Biochemist: What surface does this 94-residue minibinder cover on its target, a DUF6933 domain-containing protein from Mycoplasmatota?

The target is MYAWHAHFLKRSGKNLLVLMHDLSRFTVVFYGLKKSHIKELYPMISVGVMNAMMDAGIPLDAIGAYVDRRPESFSFNKTKHRTLVARLNKAVEMVDHILGTDGYHPDSIEQRHAGLFCNELLVCEDNYKVCYHPEEKLREYLELLIK

The starting binder is GPPRQSAAELRAIAEGVLPILRGERELYAEAYFYILLASGGDVTVGLRWVSPEEAASPEAEREALEIAADVVRRMRPEDREELKRAMEEVAREQ

The two are predicted to dock like this:
Amino acid sequence: MYAWHAHFLKRSGKNLLVLMHDLSRFTVVFYGLKKSHIKELYPMISVGVMNAMMDAGIPLDAIGAYVDRRPESFSFNKTKHRTLVARLNKAVEMVDHILGTDGYHPDSIEQRHAGLFCNELLVCEDNYKVCYHPEEKLREYLELLIK
Amino acid sequence: GPPRQSAAELRAIAEGVLPILRGERELYAEAYFYILLASGGDVTVGLRWVSPEEAASPEAEREALEIAADVVRRMRPEDREELKRAMEEVAREQ
Repeated sequence: MYAWHAHFLKRSGKNLLVLMHDLSRFTVVFYGLKKSHIKELYPMISVGVMNAMMDAGIPLDAIGAYVDRRPESFSFNKTKHRTLVARLNKAVEMVDHILGTDGYHPDSIEQRHAGLFCNELLVCEDNYKVCYHPEEKLREYLELLIK
Repeated sequence: GPPRQSAAELRAIAEGVLPILRGERELYAEAYFYILLASGGDVTVGLRWVSPEEAASPEAEREALEIAADVVRRMRPEDREELKRAMEEVAREQ
């Protein structure tokens, strides 16, 4: 439930961070990251994830349950999840395209329009035998926390 | 190849990397992002919300150091040398 992957890169001279939720492939995008944001990493990611969930129309009580039950610390690990990493790389390419063609928000690191676009698209796995929208899949997982 | 790093970026990275190399667990996640910013290239890692006990575990420390080593290895040689000097400067100031 609380496992994600993070892809860090530099694009057009700015730091780009794309998060992907392991279970749902839900995507959160930060762009223009600086030292000040990194010093507040836990609240930065927490707020960005919450805002992206709200943008996806996930009910506030489900978002609240996710936040209330969230462990207090982070841990990073080397990735062993090849299919997720492949999907994350495609999401990064999509985000790069969106930021280049539709522009980005210069006053915020949160690029909510890019995340929302990714989360509305159909994700297909197992040679297109399993397809879902990340925002709907994430909502399903989060609603389990209420019950 | 990875893009060239500015002196200011390398100093910020040194400030982030040094606590990890010293085993200072409370700066763990923050130092990670400094190291990831130092990559100048694509880096993918798993990120988990975990208990404070799990975050402080010897396994979490080992994973941190392995990720940091991988990132530093991929830096341009010139940037690596400048990072080393920045780390020495930061260590002396503390």

Structural biologist: It covers two strand edges and a neighbouring hydrophobic patch. The binder's strand pairs with target residues Y2 to F8 and S73 to N77, while its second helix lies over the target's F8, I38 and F76. All structures and binding effects here are computed predictions, not laboratory measurements.

Biochemist: Taking the start as the reference, our running best, what does E30L do?

Structural biologist: It ranks about level and is not kept. This second-helix position trades contact with target I38 for K39 and L41, so its negative charge seems dispensable.

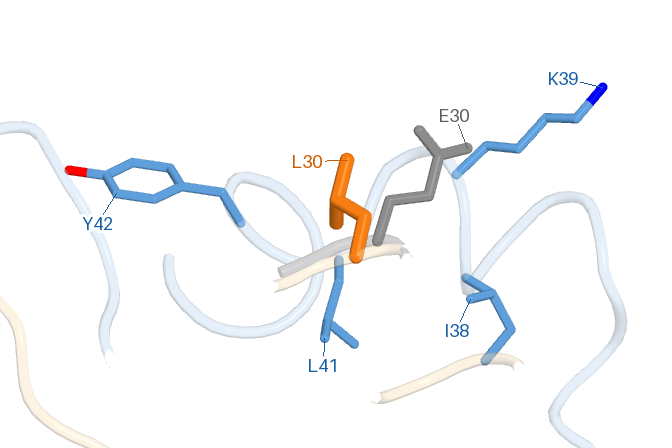
E30L near target I38, K39, L41 and Y42, with the old side chain gray, the new orange and target residues blue. In every panel, a dashed line is a polar contact in that particular model; the text follows the consensus of the predictions, so the two can differ.

Biochemist: And L37V+L47A?

Structural biologist: It scores far below the reference. Binder L37, in the second helix, touches target N15 and I38, and L47, in the strand, rests against target F74 and F76. The variant cannot be placed reliably. Shorter side chains may leave hydrophobic gaps, but the trial does not separate the edits.

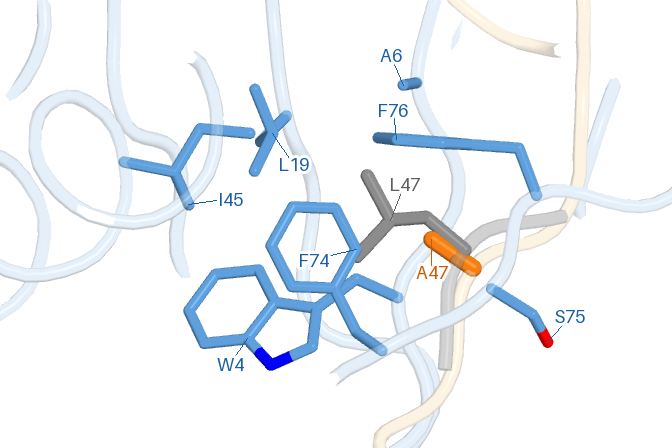
L47A among target W4, A6, F74 and F76.

Biochemist: What about Y34Q?

Structural biologist: The modelled interface improves, making this the reference. On the second helix, tyrosine lies against target K35, whereas glutamine meets I38. Binder L37 also gains target L33, and binder D42 and V43 add contacts with target F8. A slimmer, flexible side chain may let the helix settle better.

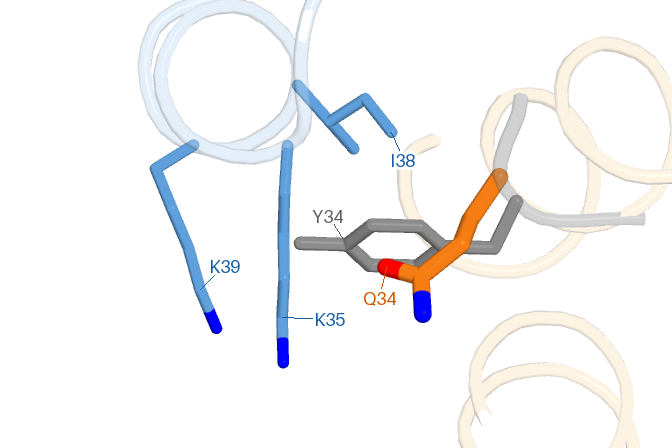
Y34Q beside target K35, I38 and K39.

Biochemist: How does L37V+P52L fare?

Structural biologist: It ranks far worse, with no dependable binding arrangement. In the reference, binder L37 reaches target F8, N15, L33 and I38, and P52, in the third helix, touches target E72. Both trials containing L37V fare badly, suggesting that leucine's reach matters, though that edit never appears alone.

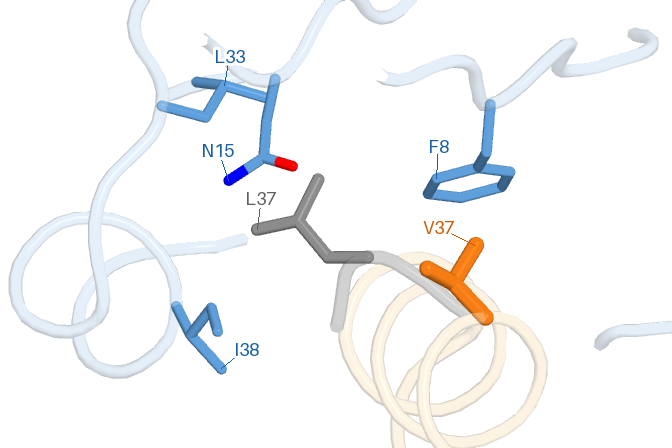
L37V laid onto the reference's pose, near target F8, N15, L33 and I38.

Biochemist: What happens with A60E+D70E?

Structural biologist: Predicted binding is much weaker. On the binder's fourth helix, E60 turns a marginal contact with target S75 into a hydrogen bond, but E70 loses aspartate's salt bridge to target K78. Keeping a charge need not keep its geometry, although either edit could be responsible.

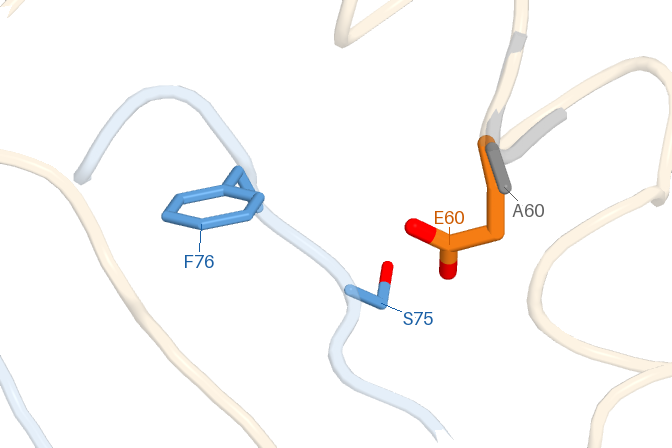
A60E beside target S75 and F76.

Biochemist: And V43T, in the strand?

Structural biologist: It scores below the reference. Threonine keeps the backbone hydrogen bond to target F8 but loses valine's packing there, and binder D42 loses its own bond to F8. A hydroxyl may suit that aromatic neighbour less well than a methyl.

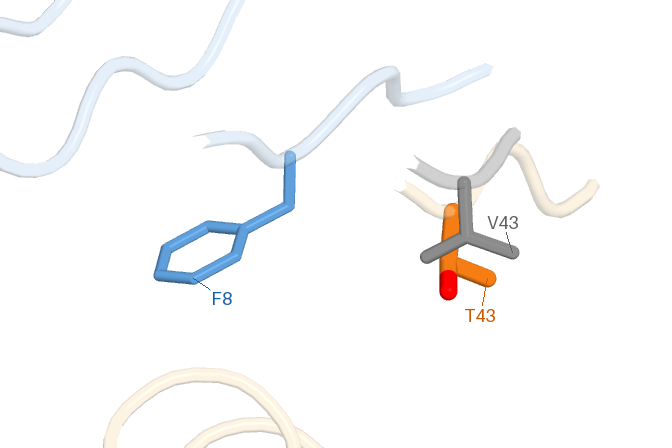
V43T next to target F8.

Biochemist: What does R48L do?

Structural biologist: The modelled interface deteriorates sharply. This strand arginine touches target A3, pairs its backbone with S75 and hydrogen-bonds to N77. Leucine's side chain cannot form hydrogen bonds, but the variant's placement is too uncertain to establish a cause.

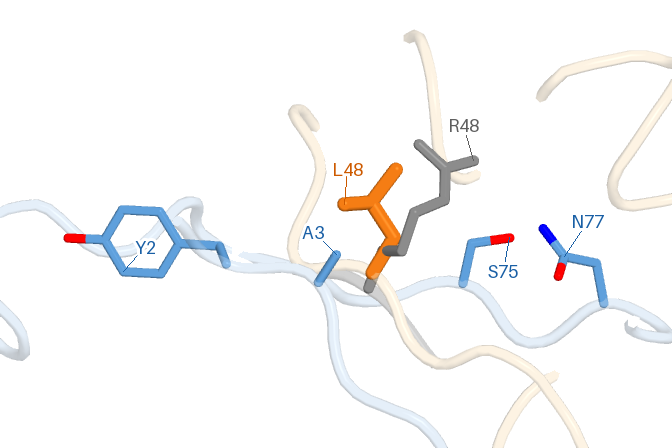
R48L near target Y2, A3, S75 and N77.

Biochemist: How about E30G?

Structural biologist: That ranks far worse. Glycine only grazes target I38, which glutamate rests against, and binder L37 and D42 lose contacts with target F8. Since leucine is tolerated here, I suspect that glycine's flexibility unsettles the helix.

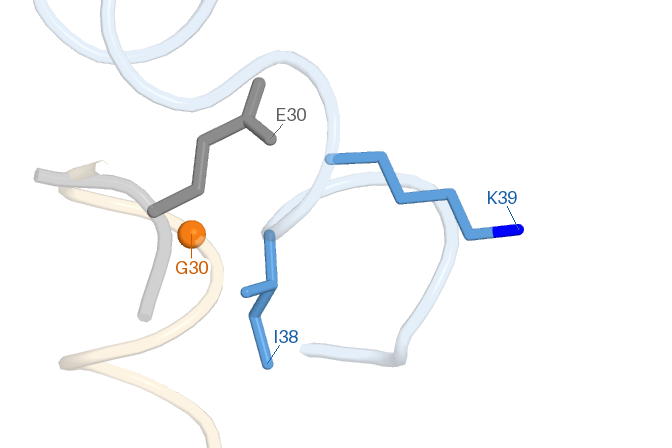
E30G beside target I38 and K39.

Biochemist: And A55T, in the third helix?

Structural biologist: Predicted binding is far weaker. Both residues merely brush target S73 and F74, so local contacts do not explain it. Farther away, binder E9 loses its salt bridge to target K10, and binder D42 and V43 lose contacts with target F8.

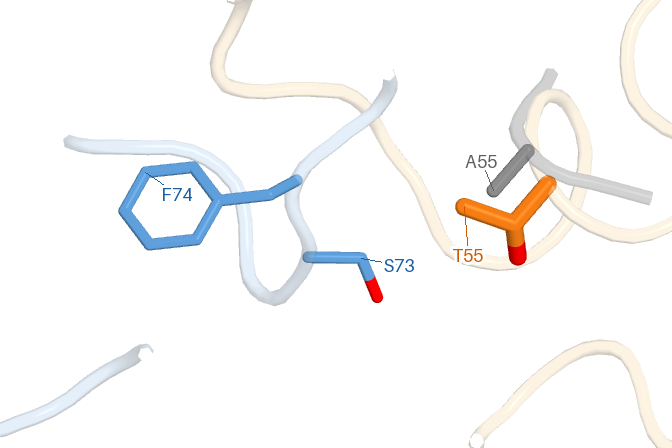
A55T near target S73 and F74.

Biochemist: What comes of F33I?

Structural biologist: It ranks worse. From the second helix, phenylalanine spans target F8, L17, I38, L41 and F76, while isoleucine misses L17 and I38. The broad ring probably fills this hydrophobic patch better.

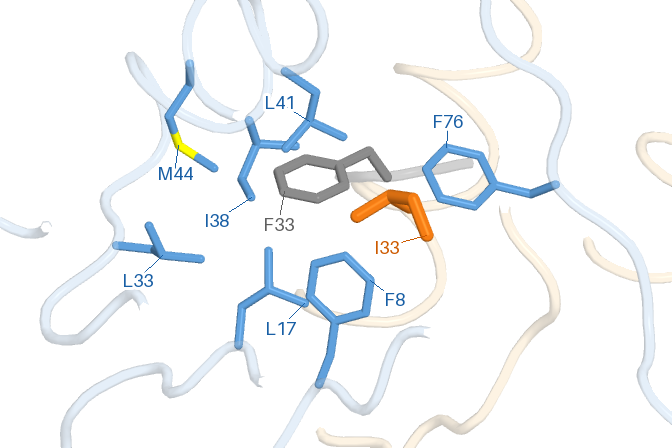
F33I among target F8, L17, I38, L41 and F76.

Biochemist: What about G41L+V43T?

Structural biologist: The pair scores above the reference and replaces it. In the binder's loop, G41 has no consistent target contact, whereas L41 skims target F8 and L9. Binder T43 again keeps only its backbone bond to F8. Because V43T alone ranks worse on the same background, G41L appears to supply the gain. Such light contact hardly explains it, but leucine may restrain the loop.

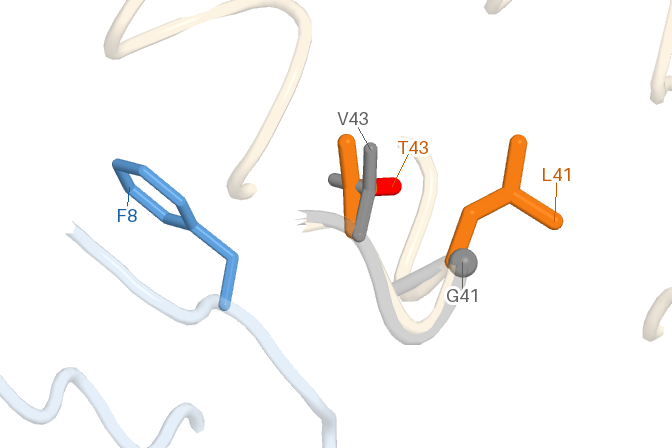
G41L+V43T beside target F8.

Biochemist: How does D42L+E63R compare?

Structural biologist: The modelled interface deteriorates. In the loop, leucine gives up aspartate's hydrogen bond to target H7 and its contact with L9. On the fourth helix, arginine still touches target N77 but bonds to S75 instead of the K78 backbone. Either lost bond could matter, as could a positive charge near that lysine.

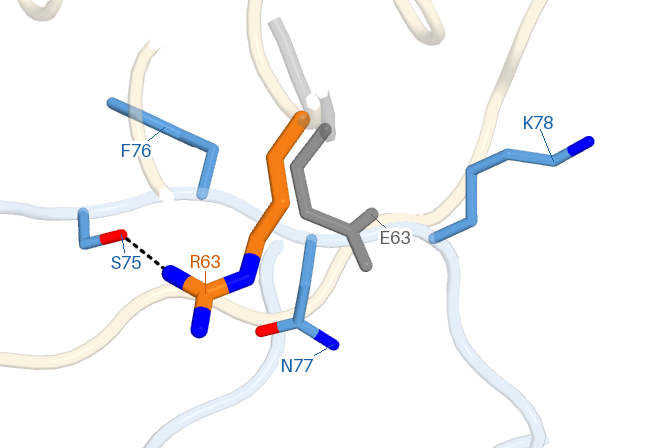
E63R near target S75, F76, N77 and K78.

Biochemist: And Y32V, in the second helix?

Structural biologist: Predicted binding is stronger, and this becomes the reference. Valine keeps tyrosine's contact with target F76. Binder A29 now reaches F76 too, and binder V45 meets target F8, although some contacts go, including binder L36 with F76. The smaller side chain may let its neighbours repack around these rings.

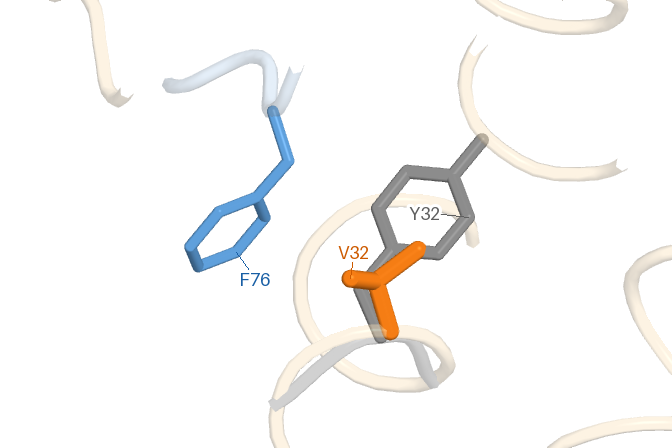
Y32V against target F76.

Biochemist: What does Q34R change?

Structural biologist: The ranking is essentially unchanged, so glutamine stays. Both residues lean on target I38, suggesting that their aliphatic stems matter more than the charge at the tip.

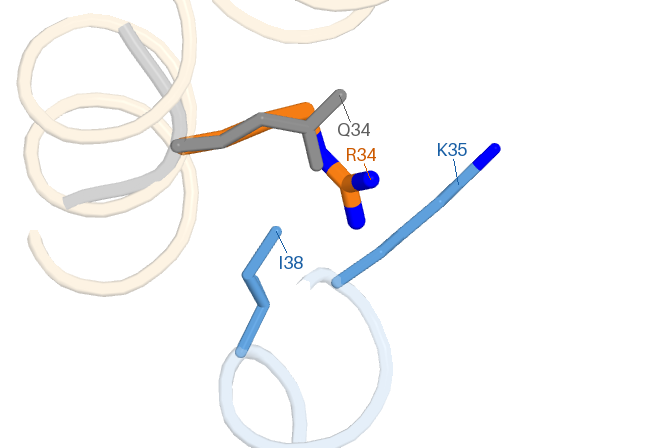
Q34R near target K35 and I38.

Biochemist: And R48V?

Structural biologist: It scores about even with the reference, which stands. Valine retains the contact with target A3 and the backbone bond to S75, without bonding to N77. Losing that bond is therefore a doubtful explanation for R48L. Valine's preference for strands may help, but the two trials also have different references.

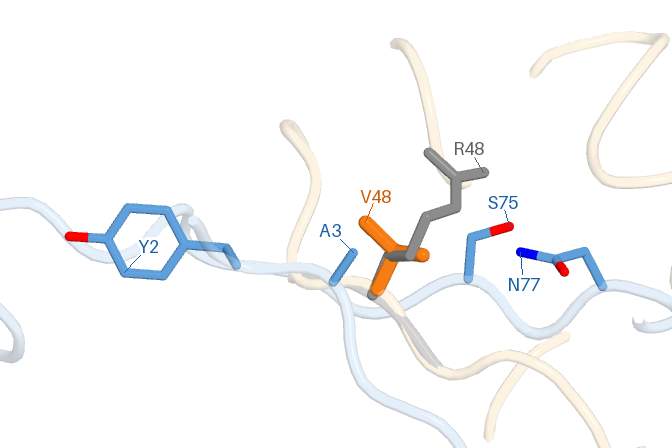
R48V beside target Y2, A3, S75 and N77.

Biochemist: Which design is best overall?

Structural biologist: The one carrying Y32V+Y34Q+G41L+V43T, which ranks far better than the start and has a confidently predicted interface.

Its sequence is GPPRQSAAELRAIAEGVLPILRGERELYAEAVFQILLASGLDTTVGLRWVSPEEAASPEAEREALEIAADVVRRMRPEDREELKRAMEEVAREQ

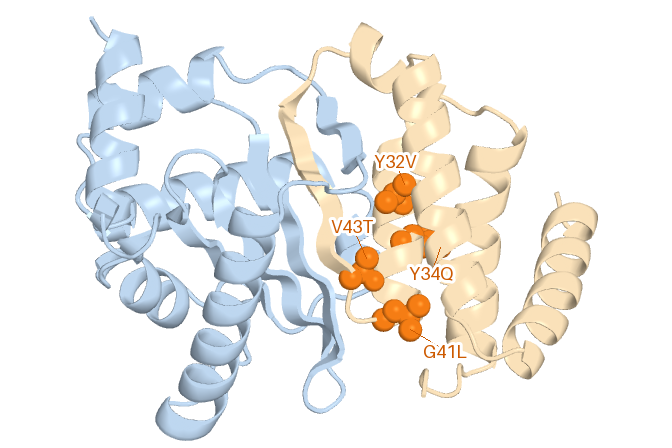
The final complex, with the target pale blue, the binder pale orange and side chains that differ from the start as orange spheres.

Biochemist: So what does this target want from a binder?

Structural biologist: The predictions favor a binder strand, residues 43 to 50, whose backbone pairs with both target edges. Along it, L47 covers target F74 and F76, and the large ring of W49 sits among target Y2, W4, Y42 and I45. The second helix supplies aromatic F33 and long, hydrophobic L37 to the patch around target F8 and I38. Around that core, the favored binder residues are compact valine at 32, glutamine or arginine at 34, leucine at 41, and arginine or valine at 48. Acidic E9, D42 and E63 provide polar links to target K10, H7 and K78, respectively.

In the binder, the predictions disfavor glycine at 30, isoleucine at 33, leucine at 48, threonine at 55, and threonine at 43 without L41. With less certainty, because the edits come in pairs, they also argue against shortening L37 or L47 and against replacing D42, E63 or D70.